Side-chain edits in a minibinder for a MobA-like protein

The target is a MobA-like NTP transferase domain-containing protein from Cyanophyceae.

Target sequence: MNKSIGIIILAAGASTRLGQPKQLLIYKGNSLIFNTVEIAVNSGCSPIIVVLGAYGNLILPEISNLPVKIVENYDWQEGMNTSIRAGINTLQTTQ

Starting binder sequence: QNIEELPKIFFPLGNKYIPLQGYLFDGLLVVVAGFADEPETDEPDKKVFKRVVKKLKKKESKKSIKQLKKLYNGIKKLAEDLSQ

Folding the sequences together gives this model.
Amino acid sequence: MNKSIGIIILAAGASTRLGQPKQLLIYKGNSLIFNTVEIAVNSGCSPIIVVLGAYGNLILPEISNLPVKIVENYDWQEGMNTSIRAGINTLQTTQ
Amino acid sequence: QNIEELPKIFFPLGNKYIPLQGYLFDGLLVVVAGFADEPETDEPDKKVFKRVVKKLKKKESKKSIKQLKKLYNGIKKLAEDLSQ
């Protein structure tokens, strides 16, 4: 029962490419973040938790209709570890 | 809270990377996927993944391993397609 694979997708960073948030780069008509989350959904792993930060308002619409839990990390500027911790805390409360 | 980190896998994505890292805590396997600017290793992703699977076969069901392989292959294909 407790042997499920949970996935935490870290999408809180401020990284850009050509002035665009990396999470929003387009691949096959959809954003990189949408494609990444869809792969996780199709893998059968659950739960799937997406951690947002720097570009949360822009990223949220891309994934809001997928069967995932979305959490905002307001401490994303303090480092990737804060986003990992937010994801793990959310995973623990979802159980 | 006991957390064990598994080897991190990096898939090239243009001039960026998709890291994939497993964690074991309190009997749960959690996989973290993200977006990174640089790799932490030059080790080939396939070699690292084989090592991760070998460690997990002692602890995880065949179903969980199949799900992990599906995730790995999906992320690998995405990264390969975007690197062309």
């Amino acid at each position: 029962m407790n042997k499920s694979i949970g996935i935490i997708i870290l999408a809180a960073g401020a990284s850009t490419r050509l002035g665009q948030p990396k999470q929003l780069l387009i691949y096959k008509g959809n954003s990189l973040i949408f494609n990444t989350v869809e792969i996780a959904v199709n893998s059968g792993c659950s739960p799937i938790i997406v951690v947002l930060g720097a570009y949360g308002n822009l990223i949220l619409p891309e994934i809001s209709n997928l069967p995932v839990k979305i959490v905002e990390n307001y401490d994303w500027q303090e480092g990737m570890n804060t986003s990992i911790r937010a994801g793990i805390n959310t995973l623990q409360t979802t159980q | 809270q006991n957390i064990e980190e598994l080897p991190k896998i990096f898939f090239p994505l243009g001039n960026k990377y998709i890291p994939l890292q497993g964690y074991l805590f309190d009997g749960l396997l959690v996989v973290v996927a993200g977006f990174a600017d640089e790799p932490e290793t030059d080790e080939p992703d396939k070699k690292v993944f084989k090592r991760v699977v070998k460690k997990l076969k002692k602890k995880e069901s065949k179903k969980s391993i199949k799900q992990l392989k599906k995730l790995y292959n999906g992320i690998k294909k995405l990264a390969e397609d975007l690197s062309q």

All structures and binding outcomes described here are computed predictions, not measurements.

The first step changes binder leucine 28 to phenylalanine and aspartate 81 to leucine. Predicted engagement of the target persists essentially unchanged. On strand 4, Phe28 rests against target Gln95, which leucine only grazed. On helix 2, Leu81 gives up the aspartate's hydrogen bond and packing with target Tyr27. The effects may cancel, or both may be small. The starting design remains the template, the best design so far, on which the next edits are made.

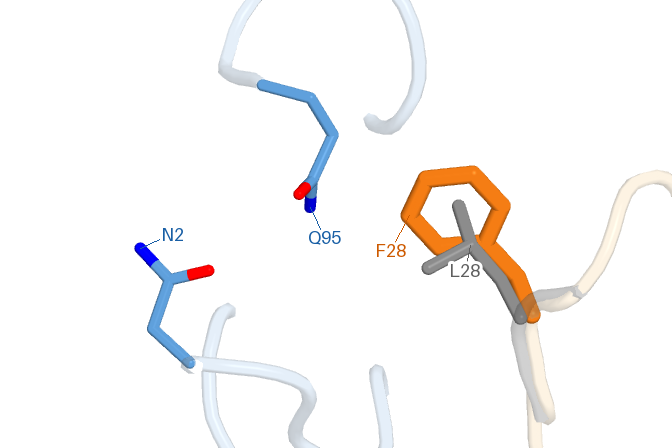
Leucine 28 to phenylalanine, with the old side chain in gray, the new one in orange, and target Asn2 and Gln95 in blue. The close-ups each come from a single predicted structure, whose polar contacts are dashed; some don't hold up in repeat predictions, and the text doesn't count them.

Next come leucine 68 to valine and leucine 71 to lysine, both in binder helix 2. The pair is predicted to be highly unfavorable for binding. Leu71 lies against target Ile7 and Ala40 in the template, while Leu68 just reaches target Ile5. The variant cannot be placed reliably on the target. A charge in a nonpolar patch is a plausible cause, though the shorter valine may contribute. Both leucines stay.

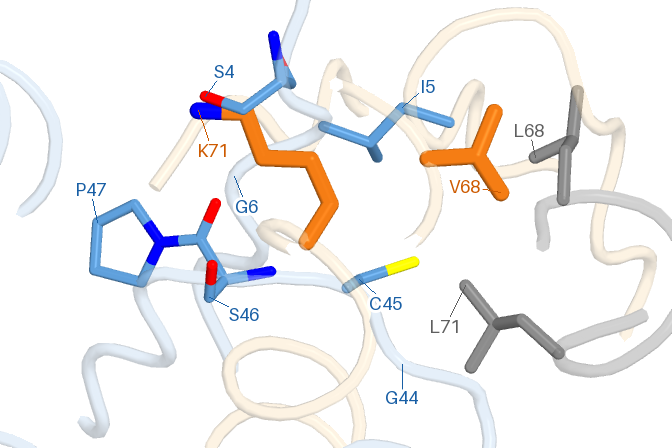
Leucine 71 to lysine and leucine 68 to valine, overlaid on the template's pose near target Ile5, Gly44 and Cys45.

In the same helix, serine 64 to asparagine is paired with leucine 68 to arginine. Predicted affinity goes down sharply. Ser64 normally hydrogen-bonds to the backbone of target Lys3 and touches target Ile5, but the variant's contacts are too uncertain to describe. Both this step and the previous one remove Leu68, which may help seat the helix, although neither tests it alone. The template is unchanged.

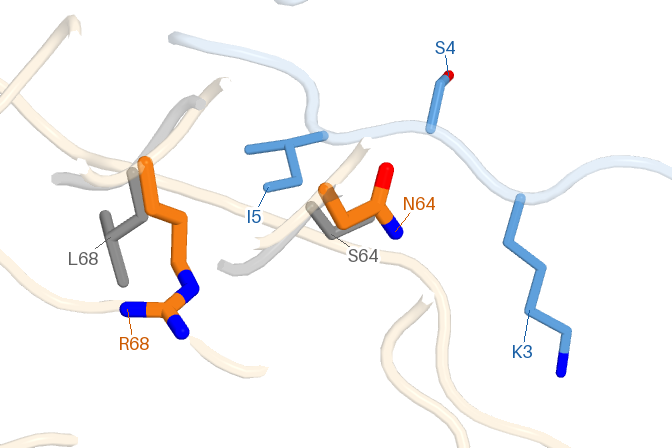
Serine 64 to asparagine and leucine 68 to arginine, with target Lys3, Ser4 and Ile5.

The following step changes lysine 16 to phenylalanine in binder strand 3. The modelled interaction benefits greatly. Lys16 lay against target Lys22, bringing like charges together. Phe16 keeps that contact and adds target Leu25. The ring probably relieves repulsion while covering both the leucine and the hydrocarbon stem of the target lysine. This variant becomes the template.

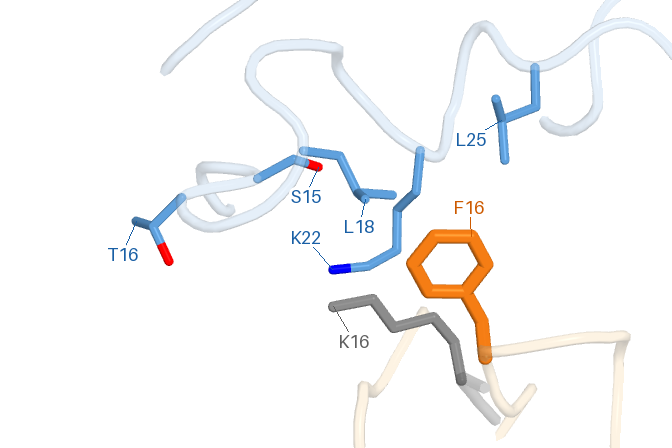
Lysine 16 to phenylalanine, with target Leu18, Lys22 and Leu25.

Should binder glycine 74 be changed to tryptophan, recognition of the target is expected to deteriorate severely. Gly74, in helix 2, scarcely meets target Ile39, whereas tryptophan presses against Ile39, Asn42 and Ser43. Meanwhile, binder Gln67 loses its hydrogen bond to the backbone of target Ile5. The bulky ring may act as a wedge between the helices, so added contact need not mean a better fit. Glycine is retained.

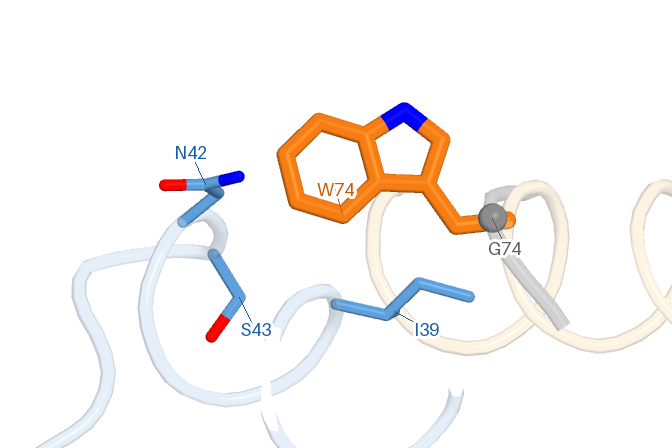
Glycine 74 to tryptophan, with target Ile39, Asn42 and Ser43.

With isoleucine 18 changed to asparagine in binder strand 3, predicted binding is greatly impaired. Ile18 only brushes target Thr36, and Asn18 has no consistent partner, so direct contacts hardly explain so large a loss. Isoleucine suits strands and nonpolar cores much better than asparagine does, and it may support the binder's own fold. The edit is dropped.

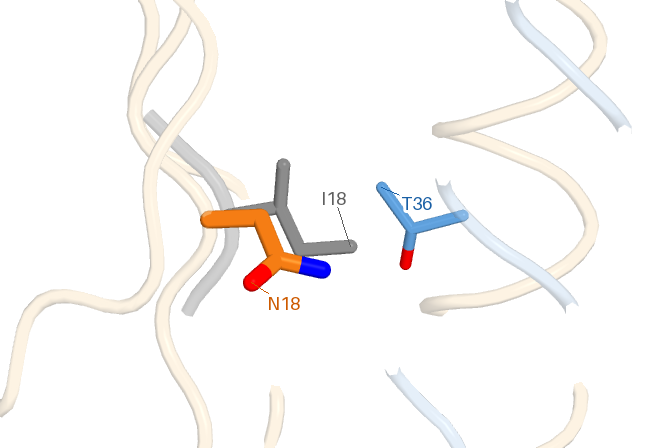
Isoleucine 18 to asparagine, with target Thr36.

The next step combines binder valine 31 to leucine with glutamine 67 to leucine. Computed engagement stays about level. On strand 4, Leu31 keeps the backbone hydrogen bonds to target Gly6 and Ile8, and touches Ile5 as well as Ile7. On helix 2, Leu67 forfeits glutamine's hydrogen bonds to target Ser4, Ile5 and Gly44, but nestles against Ile5, Ser43, Gly44 and Cys45. Packing may compensate for the missing bonds. Neither edit is kept.

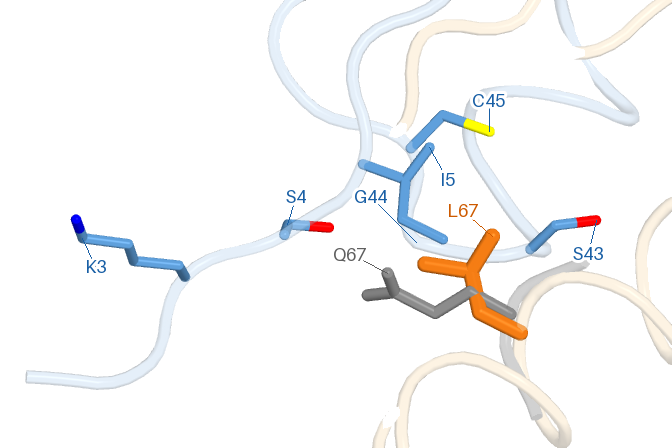
Glutamine 67 to leucine, with target Ser4, Ile5, Ser43, Gly44 and Cys45.

Binder glutamine 67 to valine, made alone, is predicted to be neutral for binding. Valine also lacks glutamine's side-chain hydrogen bonds and contacts target Ile5, Gly44 and Cys45. Those bonds seem to offer little net advantage, perhaps because polar groups must shed water to form them. Gln67 stays.

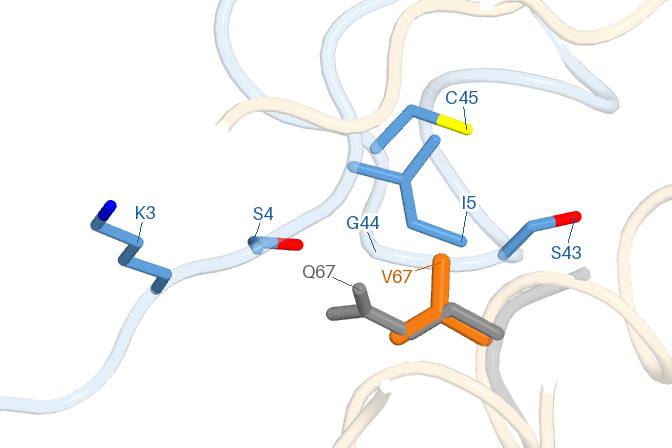
Glutamine 67 to valine, with target Ile5, Gly44 and Cys45.

Binder phenylalanine 25 to isoleucine is then paired with leucine 28 to glutamine. Predicted affinity goes up. On strand 3, Ile25 preserves the contact with target Ile88 using a smaller side chain well suited to a strand. Gln28 exchanges leucine's contact with target Lys3 for a hydrogen bond to target Gln95. Either edit could account for the gain, and both enter the template.

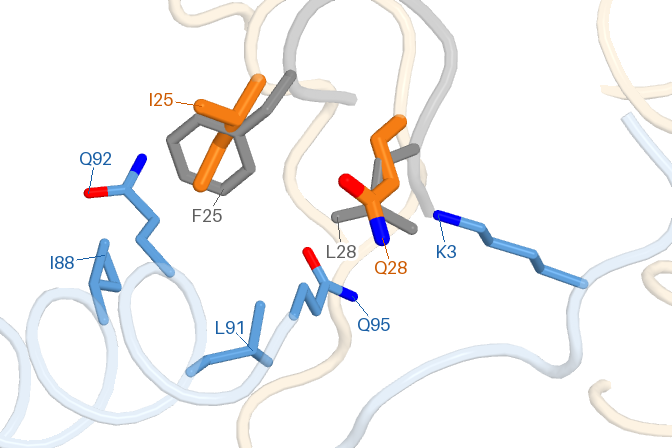
Leucine 28 to glutamine and phenylalanine 25 to isoleucine, with target Lys3, Ile88 and Gln95.

Another step changes leucine 13 to alanine in binder strand 2 and proline 19 to phenylalanine in strand 3. The predicted interaction benefits. Ala13 loses leucine's contact with target Leu32, but Phe19 reaches target Met80, where proline had no lasting partner. Aromatic rings pack well against methionine, and removing proline restores a backbone NH that may steady the strand. Elsewhere, binder Val32 gains contact with target Ile84, and binder Asp37 bonds to target Ser15. The two edits' contributions cannot be separated, and both are carried forward.

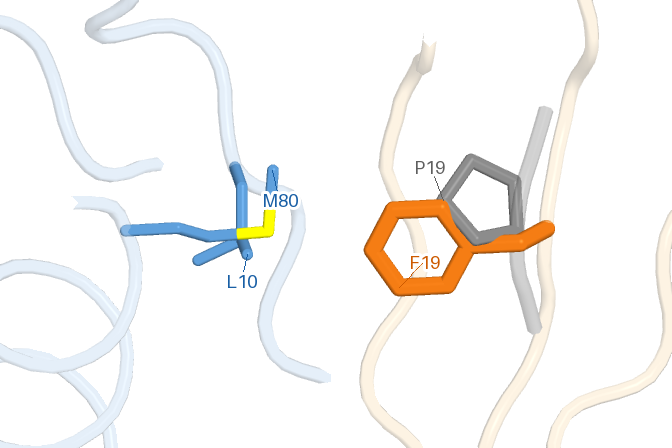
Proline 19 to phenylalanine, with target Leu10 and Met80.

Should binder glutamine 67 be changed to arginine, recognition is expected to continue much as before. Arginine retains the hydrogen bonds to target Ser4 and the Gly44 backbone, losing Ile5 but touching Ser43. This position appears to accept polar, nonpolar and positively charged side chains. The template keeps glutamine.

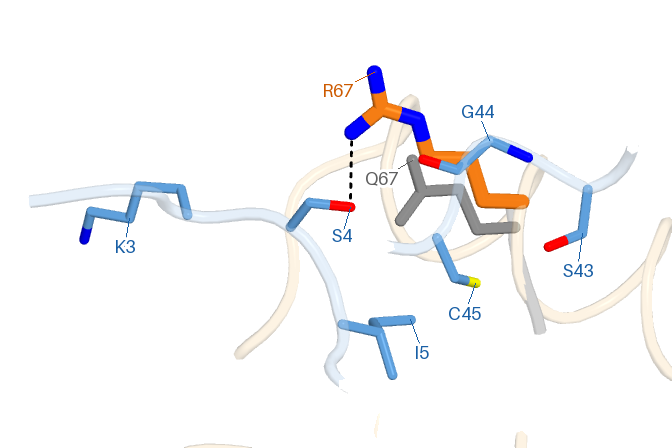
Glutamine 67 to arginine, with target Ser4, Ser43 and Gly44.

Under the binder edits glutamine 28 to phenylalanine and lysine 63 to arginine, modelled binding is preserved. In the current template Gln28 only skims target Lys3 and Gln95, so little seems lost when Phe28 finds no regular partner. On helix 2, Arg63 keeps lysine's hydrogen bond to the backbone of target Asn2 and adds one to target Ser4, without evident benefit. Neither edit is adopted.

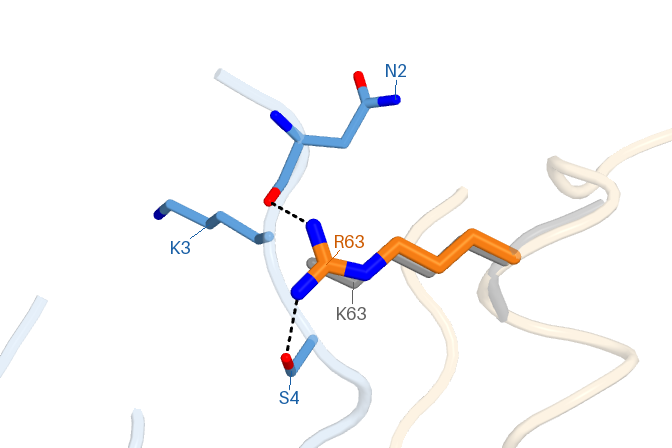
Lysine 63 to arginine, with target Asn2, Lys3 and Ser4.

Next, serine 61 to aspartate in a binder loop accompanies leucine 78 to methionine in helix 2. Predicted engagement holds steady. Binder residue 61 remains at the fringe, near target Asn2. Met78 keeps leucine's contacts with target Tyr27 and Ile39 and trades Asn35 for Leu32 and Thr36, suggesting that either nonpolar side chain can cover this surface. The template stands.

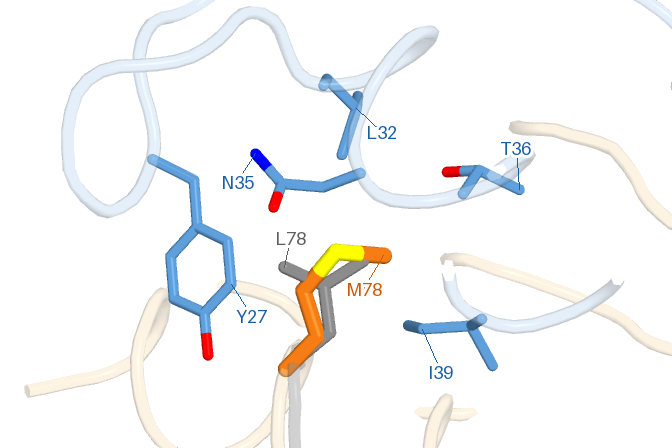
Leucine 78 to methionine, with target Tyr27, Leu32, Thr36 and Ile39.

Binder glutamine 28 to isoleucine, together with aspartate 37 to glutamate, is computed to be neutral for binding. Ile28 loses glutamine's faint contacts. In its loop, Asp37 hydrogen-bonds to target Ser15 and forms salt bridges with target Arg17 and Lys22. The longer Glu37 keeps the Lys22 bridge and meets Arg17 through packing and hydrogen bonds involving the backbone. Either acid seems to suit this basic patch, and the edits are set aside.

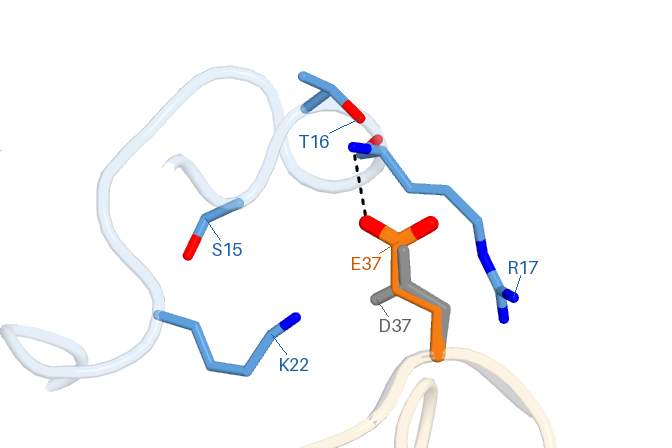
Aspartate 37 to glutamate, with target Ser15, Arg17 and Lys22.

For leucine 29 to valine in binder strand 4, predicted affinity stays about the same. Both side chains lie against target Ile5, so the shorter one apparently supplies enough nonpolar surface. Leu29 remains.

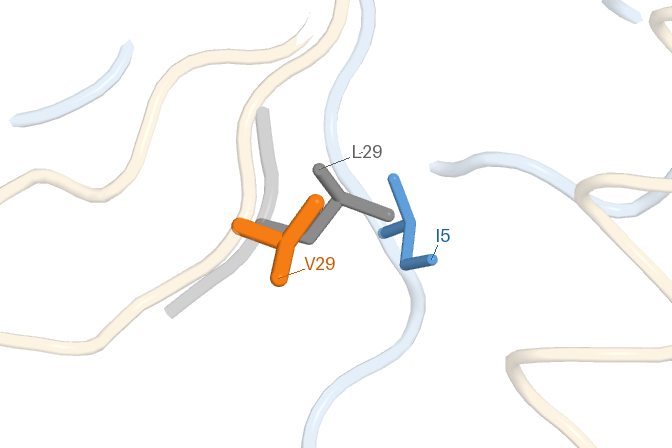
Leucine 29 to valine, with target Ile5.

Further along that strand, phenylalanine 35 is changed to valine. The modelled interaction is essentially unaffected. The ring spans target Lys22, Leu32 and Thr36, whereas valine reaches only Lys22. Binder Leu78 picks up target Leu32, which may compensate, though the contacts do not fully explain the tolerance. Phe35 is retained.

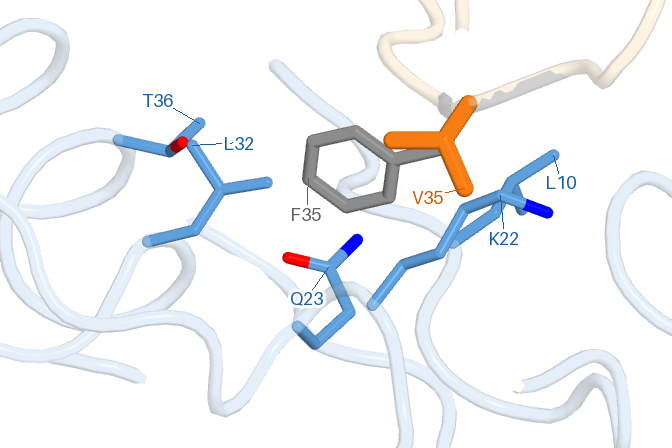
Phenylalanine 35 to valine, with target Lys22, Leu32 and Thr36.

The highest-ranked design in the series carries leucine 13 to alanine, lysine 16 to phenylalanine, proline 19 to phenylalanine, phenylalanine 25 to isoleucine and leucine 28 to glutamine. Its predicted binding is far better than that of the starting design, and its interface is modelled with confidence.

Final binder sequence: QNIEELPKIFFPAGNFYIFLQGYLIDGQLVVVAGFADEPETDEPDKKVFKRVVKKLKKKESKKSIKQLKKLYNGIKKLAEDLSQ

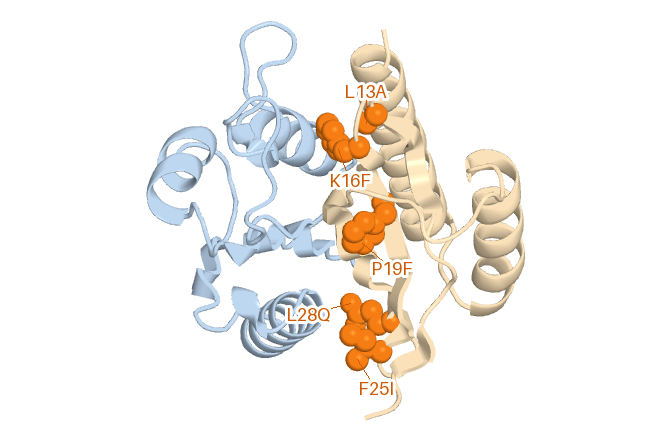
The final complex, with the target in pale blue, the binder in pale orange and the side chains that differ from the start as orange spheres.

The predictions favor a binder that pairs with the target's strand and covers the nonpolar surfaces around it. Binder Val31 and Ala33 supply backbone hydrogen bonds to target Gly6, Ile8 and Leu10, while aliphatic side chains at binder positions 29 to 32 pack alongside. The clearest single preference is for phenylalanine over lysine at binder position 16, beside target Lys22 and Leu25. Binder Phe19 and Ile25 cover target Met80 and Ile88, though each is favored only as part of a pair of edits. Helix 2 presents nonpolar Leu71, Ile75 and Leu78 to target Ile7, Ile39 and Tyr27, and an acid at binder position 37 complements target Arg17 and Lys22.

Binder positions 28 and 67 tolerate varied chemistry, and position 35 accepts a smaller nonpolar residue. The predictions disfavor a bulky ring in place of binder Gly74, a polar asparagine in place of Ile18, and the paired helix edits that put a positive charge at position 68 or 71. They favor keeping Ile18 and Gly74, and possibly Leu68, even though these binder residues make little direct contact with the target.